Q: The target is ketohydroxyglutarate aldolase from Pseudonocardiaceae.

Target sequence: MAGRVLVSVADGHAIDDVAAACSAAGLQVEKVLRGVGVVVGTCDDEHRDGLSAVTGVGAVEPDREVRLDPPDSGVQ

Starting minibinder: SPREALLQKIMNIIINFYNYLKGYAKANPKNKKKQEIVREALYTLAKLLIGLETYSDDFSLAELQELHAMLIAFIKRTLQKLKNA

Folding the sequences together gives this model.
């Protein structure tokens, strides 16, 4: 089963180098968020642990839904 | 255009707050509560940035104005959670 993941790049590592290494480890790179040091891609579940071992990878987060609450949304 | 200017402003706010929170977490390495608050906020900010970069043409000016307000509220709530942790 393949799923989208967000890979954070550790300080002191070039994002393009980390993206290439992740690609070699099984990440299908879709987007590079250069301003925040995040590589977005698709990876089979069985390869996700290998991504965590790539030099320069800080964290690997599976894709999940997030939401923002409306401003001043608490009516008490 | 006003829409494109607001889109760029929102993306810059996201990037700036993201990098601020990374520094905040480094300054508080032993506070597990602050670490978790930062981790969740960084994930939320990255997801917003992905959505804006992928679907930028799908947002009207009014939708971007609402997103801007929601982002500011999110920042304020995140900072309050960190203060309380």
């Amino acid at each position: 089963m393949a799923g989208r993941v967000l890979v954070s790049v550790a300080d002191g590592h070039a994002i393009d180098d980390v993206a290439a290494a992740c690609s070699a480890a099984g990440l299908q790179v879709e987007k590079v968020l250069r301003g925040v040091g995040v590589v977005v891609g698709t990876c089979d579940d069985e390869h996700r642990d290998g991504l965590s071992a790539v030099t320069g990878v800080g964290a690997v987060e599976p894709d999940r839904e997030v939401r923002l609450d409306p401003p001043d949304s608490g009516v008490q | 255009s006003p829409r494109e200017a607001l889109l760029q402003k929102i993306m810059n706010i996201i990037i700036n707050f993201y990098n601020y929170l990374k520094g905040y977490a480094k300054a508080n390495p032993k506070n597990k509560k602050k670490q978790e608050i930062v981790r969740e906020a960084l994930y939320t900010l990255a997801k917003l940035l992905i959505g804006l970069e992928t679907y930028s043409d799908d947002f009207s000016l009014a939708e971007l104005q609402e997103l801007h307000a929601m982002l500011i509220a999110f920042i304020k709530r995140t900072l309050q959670k960190l203060k309380n942790a």

A: All structures and changes in binding discussed here are computed, and none has been checked by experiment.

Q: What does Y43W do in the binder's second helix?

A: Predicted binding is weaker. Binder Tyr43 lies against target Leu6, Glu61, Asp63, Arg64 and Val66. Tryptophan reaches Val5 but gives up Glu61, Val66 and the hydrogen bonds to Asp63 and the Arg64 backbone. The larger ring probably fits this patch less well, so tyrosine stays.

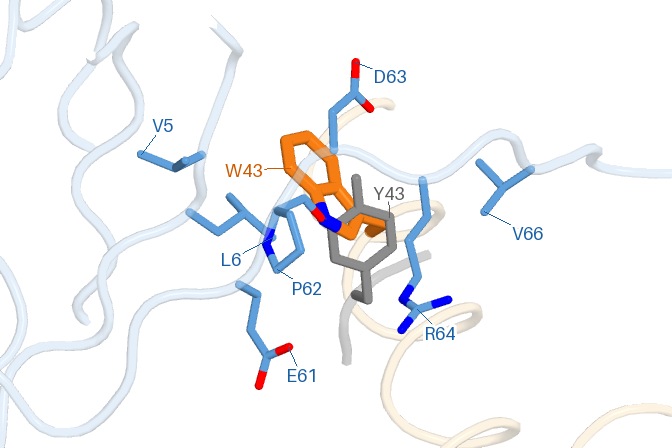
Y43W is shown with the old side chain gray, the new one orange, and target residues including Val5, Glu61 and Val66 blue. Here and below, any dashes link polar atoms that lie close in one sampled model; only those that persist from model to model count as bonds in the text.

Q: What about I50E, further along that helix?

A: It is expected to enhance affinity. Binder Ile50 touches target Leu6, Leu33 and Val40. Glutamate keeps the latter two and adds a salt bridge to target Arg4. That pairing seems to outweigh the backbone hydrogen bonds that binder Asn19 and Lys47 no longer make to the target. This variant becomes the current lead.

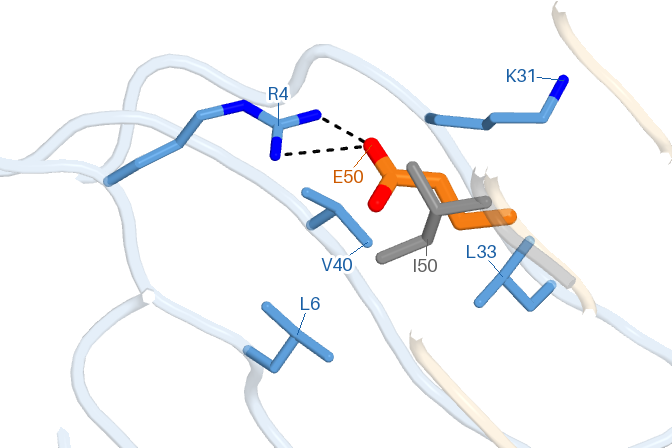
I50E is shown with target Arg4, Leu6, Leu33 and Val40.

Q: How does E40T, also in helix 2, compare with that lead?

A: It is predicted to bind far worse. Binder Glu40 forms a salt bridge with target Arg64, whereas the short, neutral threonine only grazes it. Losing the charge pair is the likely cost, and Glu40 is kept.

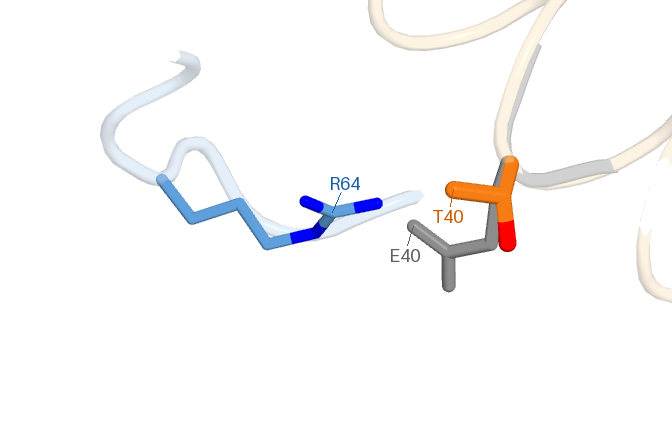
E40T is shown beside target Arg64.

Q: And K22R in the first helix?

A: Predicted binding is essentially unchanged. Both side chains pair with target Asp11. Arginine adds a hydrogen bond to the target's Val9 backbone, with no evident benefit, so the current lead keeps lysine.

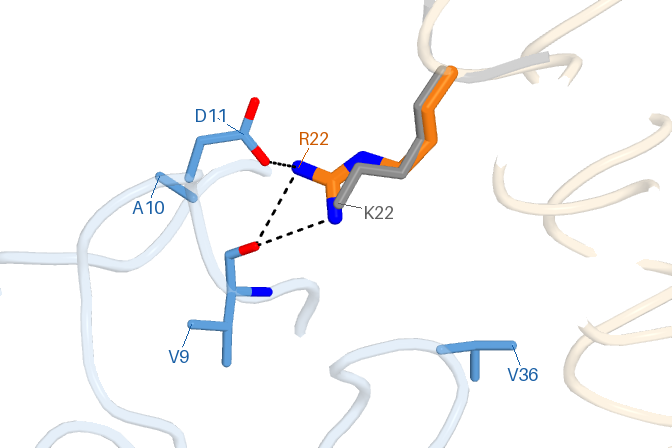
K22R is shown near target Val9 and Asp11.

Q: What happens with M70F in the third helix?

A: The mutation is computed to be unfavorable. Binder Met70 rests along the target loop at Leu68, Asp69 and Pro71, while phenylalanine merely brushes Leu68. Binder Tyr43 and Phe74 lose contacts too. A rigid ring may follow this loop less readily than a flexible chain, and the variant is dropped.

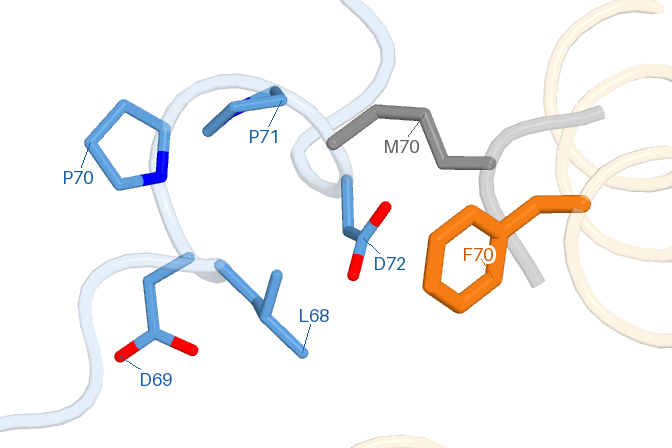
M70F is shown with the target loop from Leu68 to Asp72.

Q: Back in helix 2, what does E50V do?

A: It is predicted to diminish binding sharply. Valine still touches target Leu33 but loses Val40 and the Arg4 salt bridge. Binder Asn19 and Lys47 regain their hydrogen bonds, which apparently cannot compensate. Glu50 stays.

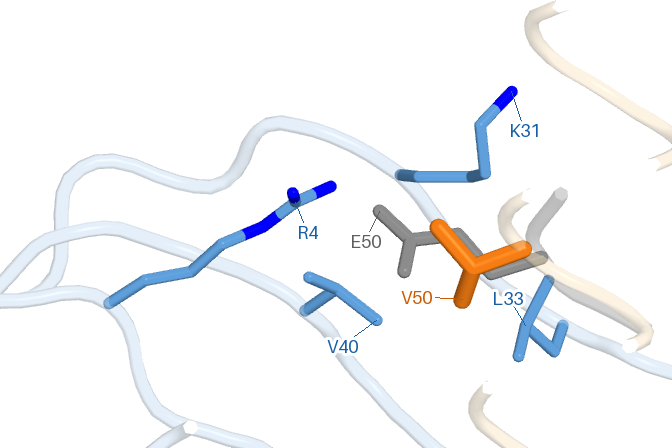
E50V is shown with target Arg4, Leu33 and Val40.

Q: How does M70R fare?

A: Predicted binding is stronger. Like methionine, arginine lies against target Leu68 and Asp69, but it trades Pro71 for Pro70 and donates a hydrogen bond to the Leu68 backbone. A long, flexible chain with a polar tip appears to suit this loop. The current lead now carries I50E and M70R.

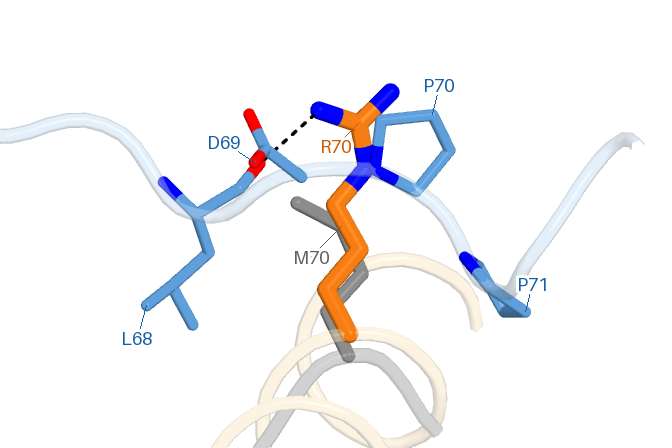
M70R is shown with target Leu68, Asp69, Pro70 and Pro71.

Q: What if R70E reverses that charge?

A: That is expected to reduce affinity. Glutamate loses arginine's packing and hydrogen bond, leaving only a faint touch on target Leu68, although binder Arg77 picks up a bond to that backbone. Shorter reach and a negative charge near an acidic loop may both contribute. Arg70 remains.

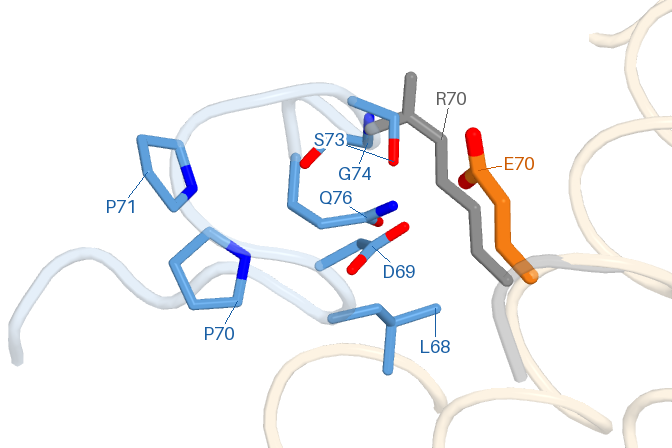
R70E is shown near target Leu68, Asp69, Pro70 and Pro71.

Q: And L71E, next door?

A: The predicted effect is neutral. Binder position 71 hardly meets target Leu68 with either side chain, so there is probably little at the interface to gain or lose. Leucine is retained.

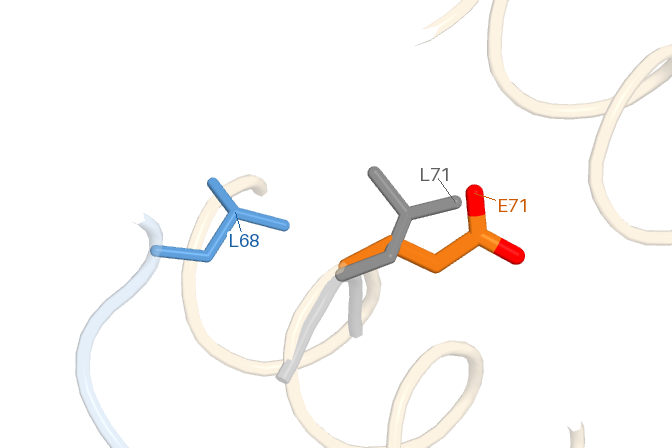
L71E is shown with target Leu68.

Q: What does E53L do in helix 2?

A: Predicted binding is much weaker. Binder Glu53 both leans on target Lys31 and forms a salt bridge with it. Leucine does neither and scarcely reaches target Leu33. This suggests that the position needs a charge partner for Lys31, and glutamate stays.

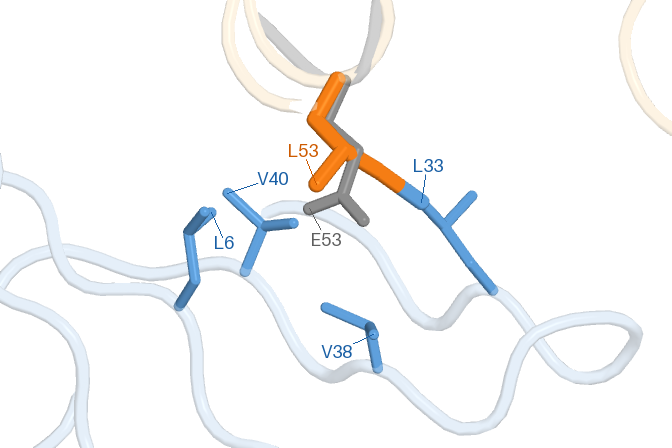
E53L is shown with target Leu6, Leu33, Val38 and Val40, with the old binder superimposed on the new pose.

Q: How about F74D in helix 3?

A: The variant is predicted to bind about equally well. Aspartate touches target Leu68, as phenylalanine does. The contacts do not explain why so different a side chain is tolerated. The current lead keeps Phe74.

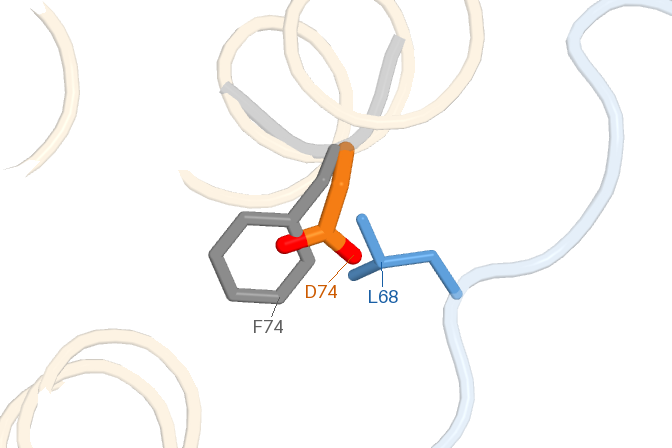
F74D is shown beside target Leu68.

Q: What comes of E40H?

A: It is computed to be unfavorable and is set aside. Histidine makes only marginal contact with target Arg64, and the salt bridge disappears. Together with the threonine result, this points to the negative charge as the useful feature of binder Glu40.

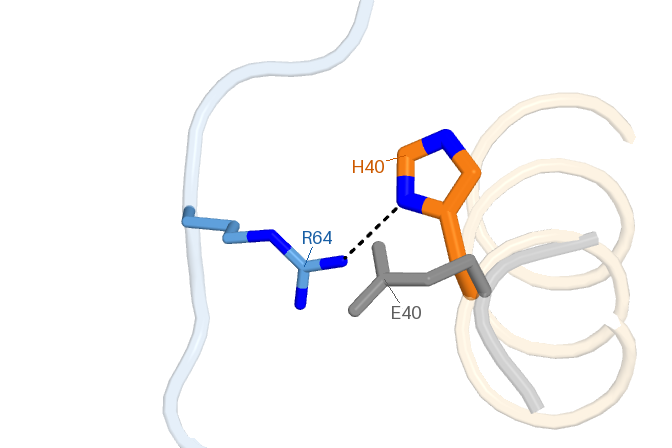
E40H is shown with target Arg64.

Q: What if E50I restores the starting residue?

A: This is expected to reduce affinity greatly. Isoleucine regains target Leu6 and keeps Leu33 and Val40, but cannot pair with Arg4. Both hydrophobic options fall behind glutamate, so the salt bridge seems worth more than extra nonpolar contact. Glu50 is carried forward.

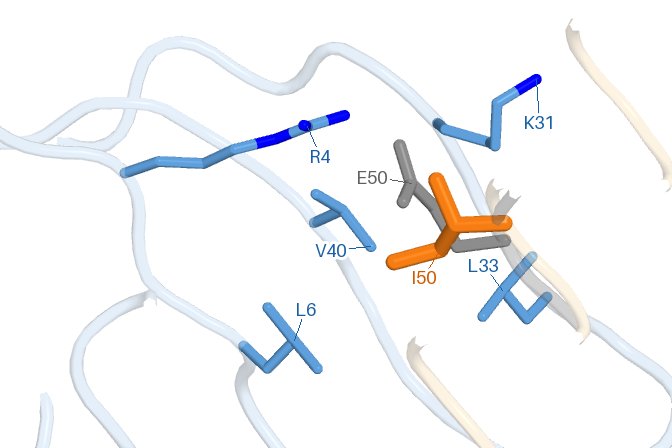
E50I is shown among target Arg4, Leu6, Leu33 and Val40.

Q: And K47I, one helical turn away?

A: The variant is predicted to bind worse. Isoleucine preserves the packing against target Leu6 and Val66 and removes a positive charge near target Arg4, but it forfeits the salt bridge to Asp63. That attraction apparently outweighs any repulsion, so binder Lys47 stays.

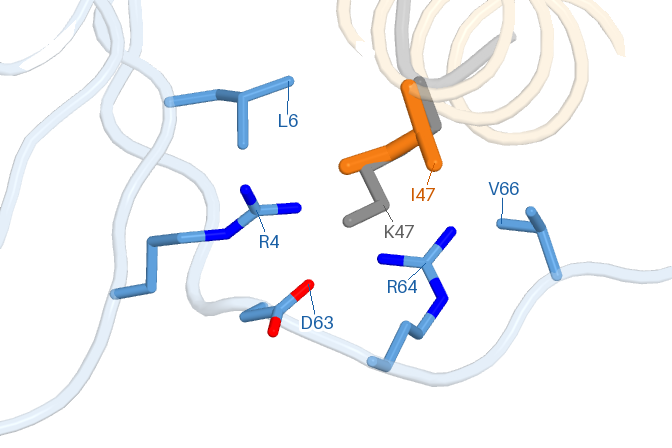
K47I is shown with target Arg4, Leu6, Asp63 and Val66.

Q: What does Y43F do?

A: It is predicted to boost binding. Without the hydroxyl, the hydrogen bonds to the target backbone at Pro62 and Arg64 vanish. The ring nevertheless keeps Leu6, Glu61, Arg64 and Val66, and now nestles against Pro62 and Asp63. Fit may matter more here than hydrogen bonds, since burying a hydroxyl also costs its bonds to water. Y43F joins the current lead.

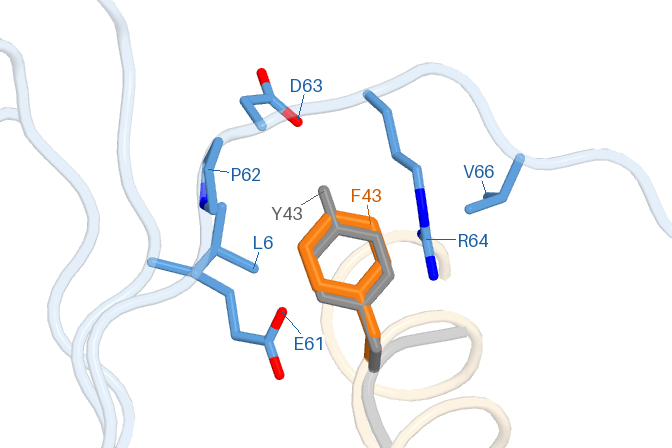
Y43F is shown with target Leu6, Glu61 through Arg64, and Val66.

Q: How does E53A turn out?

A: Predicted binding is far weaker, and Glu53 is kept. The variant cannot be placed reliably on the target, so its contacts are unknown. Alanine could not form the salt bridge to target Lys31, a plausible cause that also fits the leucine result.

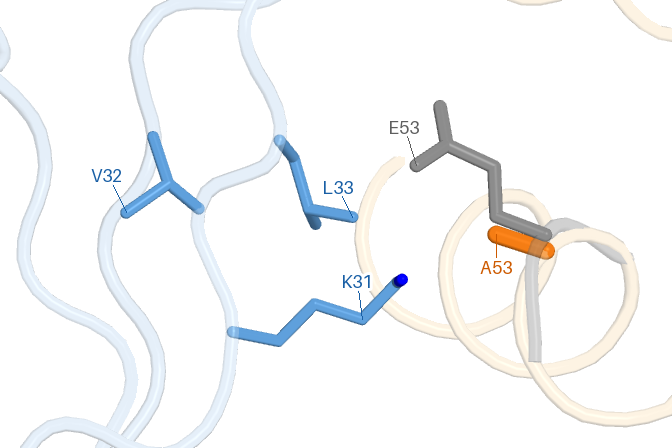
E53A is shown with target Lys31, Val32 and Leu33, with the variant superimposed on the earlier design's pose.

Q: What about R77Y in helix 3?

A: Expected affinity stays about level. Binder Arg77 pairs with target Asp72 and hydrogen bonds to the Pro70 backbone, whereas tyrosine lies against Pro70 and Pro71. Meanwhile, binder Arg70 exchanges its hydrogen bond and some packing for a salt bridge to target Asp69. The gains and losses may cancel, and Arg77 stays.

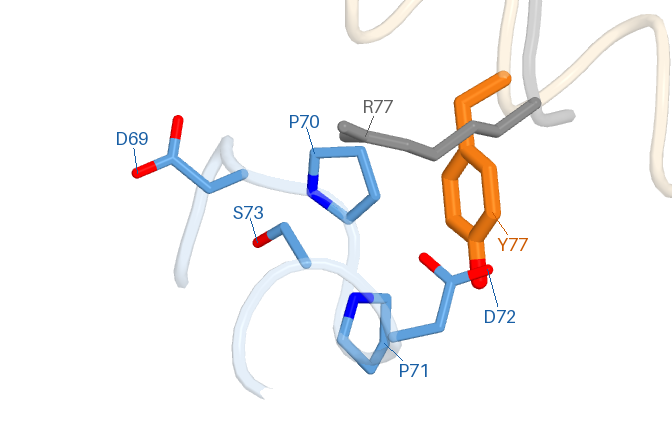
R77Y is shown along the target loop from Asp69 to Ser73.

Q: And I15V in helix 1?

A: It makes no appreciable difference to predicted binding. Either side chain touches target Gly35, so isoleucine's extra carbon seems dispensable. The current lead is unchanged.

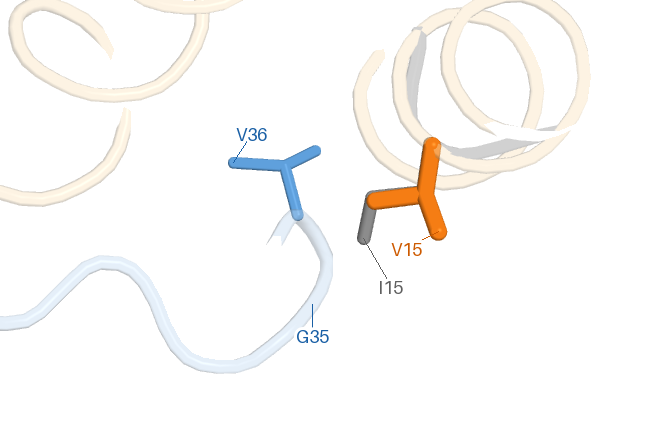
I15V is shown with target Gly35 and Val36.

Q: What happens with F43L?

A: Predicted binding is much the same. Leucine holds target Leu6, Arg64 and Val66 but lets go of Glu61, Pro62 and Asp63. Binder Lys47 gains a hydrogen bond to the Arg64 backbone, while it and Leu48 each lose some packing. An aromatic ring appears optional, though the current lead retains Phe43.

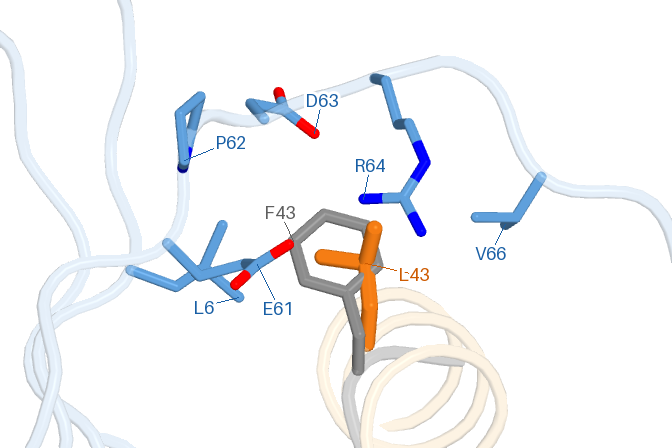
F43L is shown with target Leu6, Glu61 through Arg64, and Val66.

Q: Which design comes out best overall?

A: The one combining Y43F, I50E and M70R is predicted to bind far better than the start, and its interface is modelled with confidence.

Its sequence: SPREALLQKIMNIIINFYNYLKGYAKANPKNKKKQEIVREALFTLAKLLEGLETYSDDFSLAELQELHARLIAFIKRTLQKLKNA

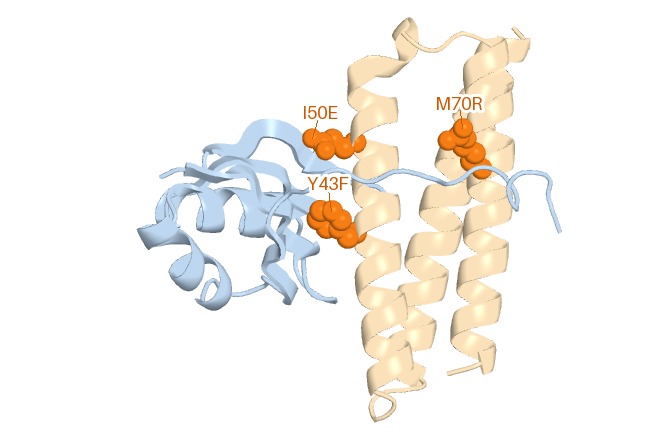
The whole complex is shown with the target pale blue, the binder pale orange and the side chains that differ from the start as orange spheres.

Q: What does this target want from a binder?

A: The predictions favor a second helix that combines nonpolar packing with matched charges. Binder Glu50 pairs with target Arg4, Glu53 with Lys31, and Lys47 with Asp63. Binder Glu40 is favored too, although its earlier salt bridge to target Arg64 does not appear in the final model. At binder position 43, phenylalanine or leucine suits the patch around target Leu6 and Val66. At position 70, arginine is preferred, probably because it can follow the target loop and bond to its backbone.

The predictions argue against uncharged replacements at binder positions 40, 47, 50 and 53, tryptophan at 43, and phenylalanine or glutamate at 70. Positions 15, 22, 71, 74 and 77 look more forgiving, though that rests on a single mutation at each.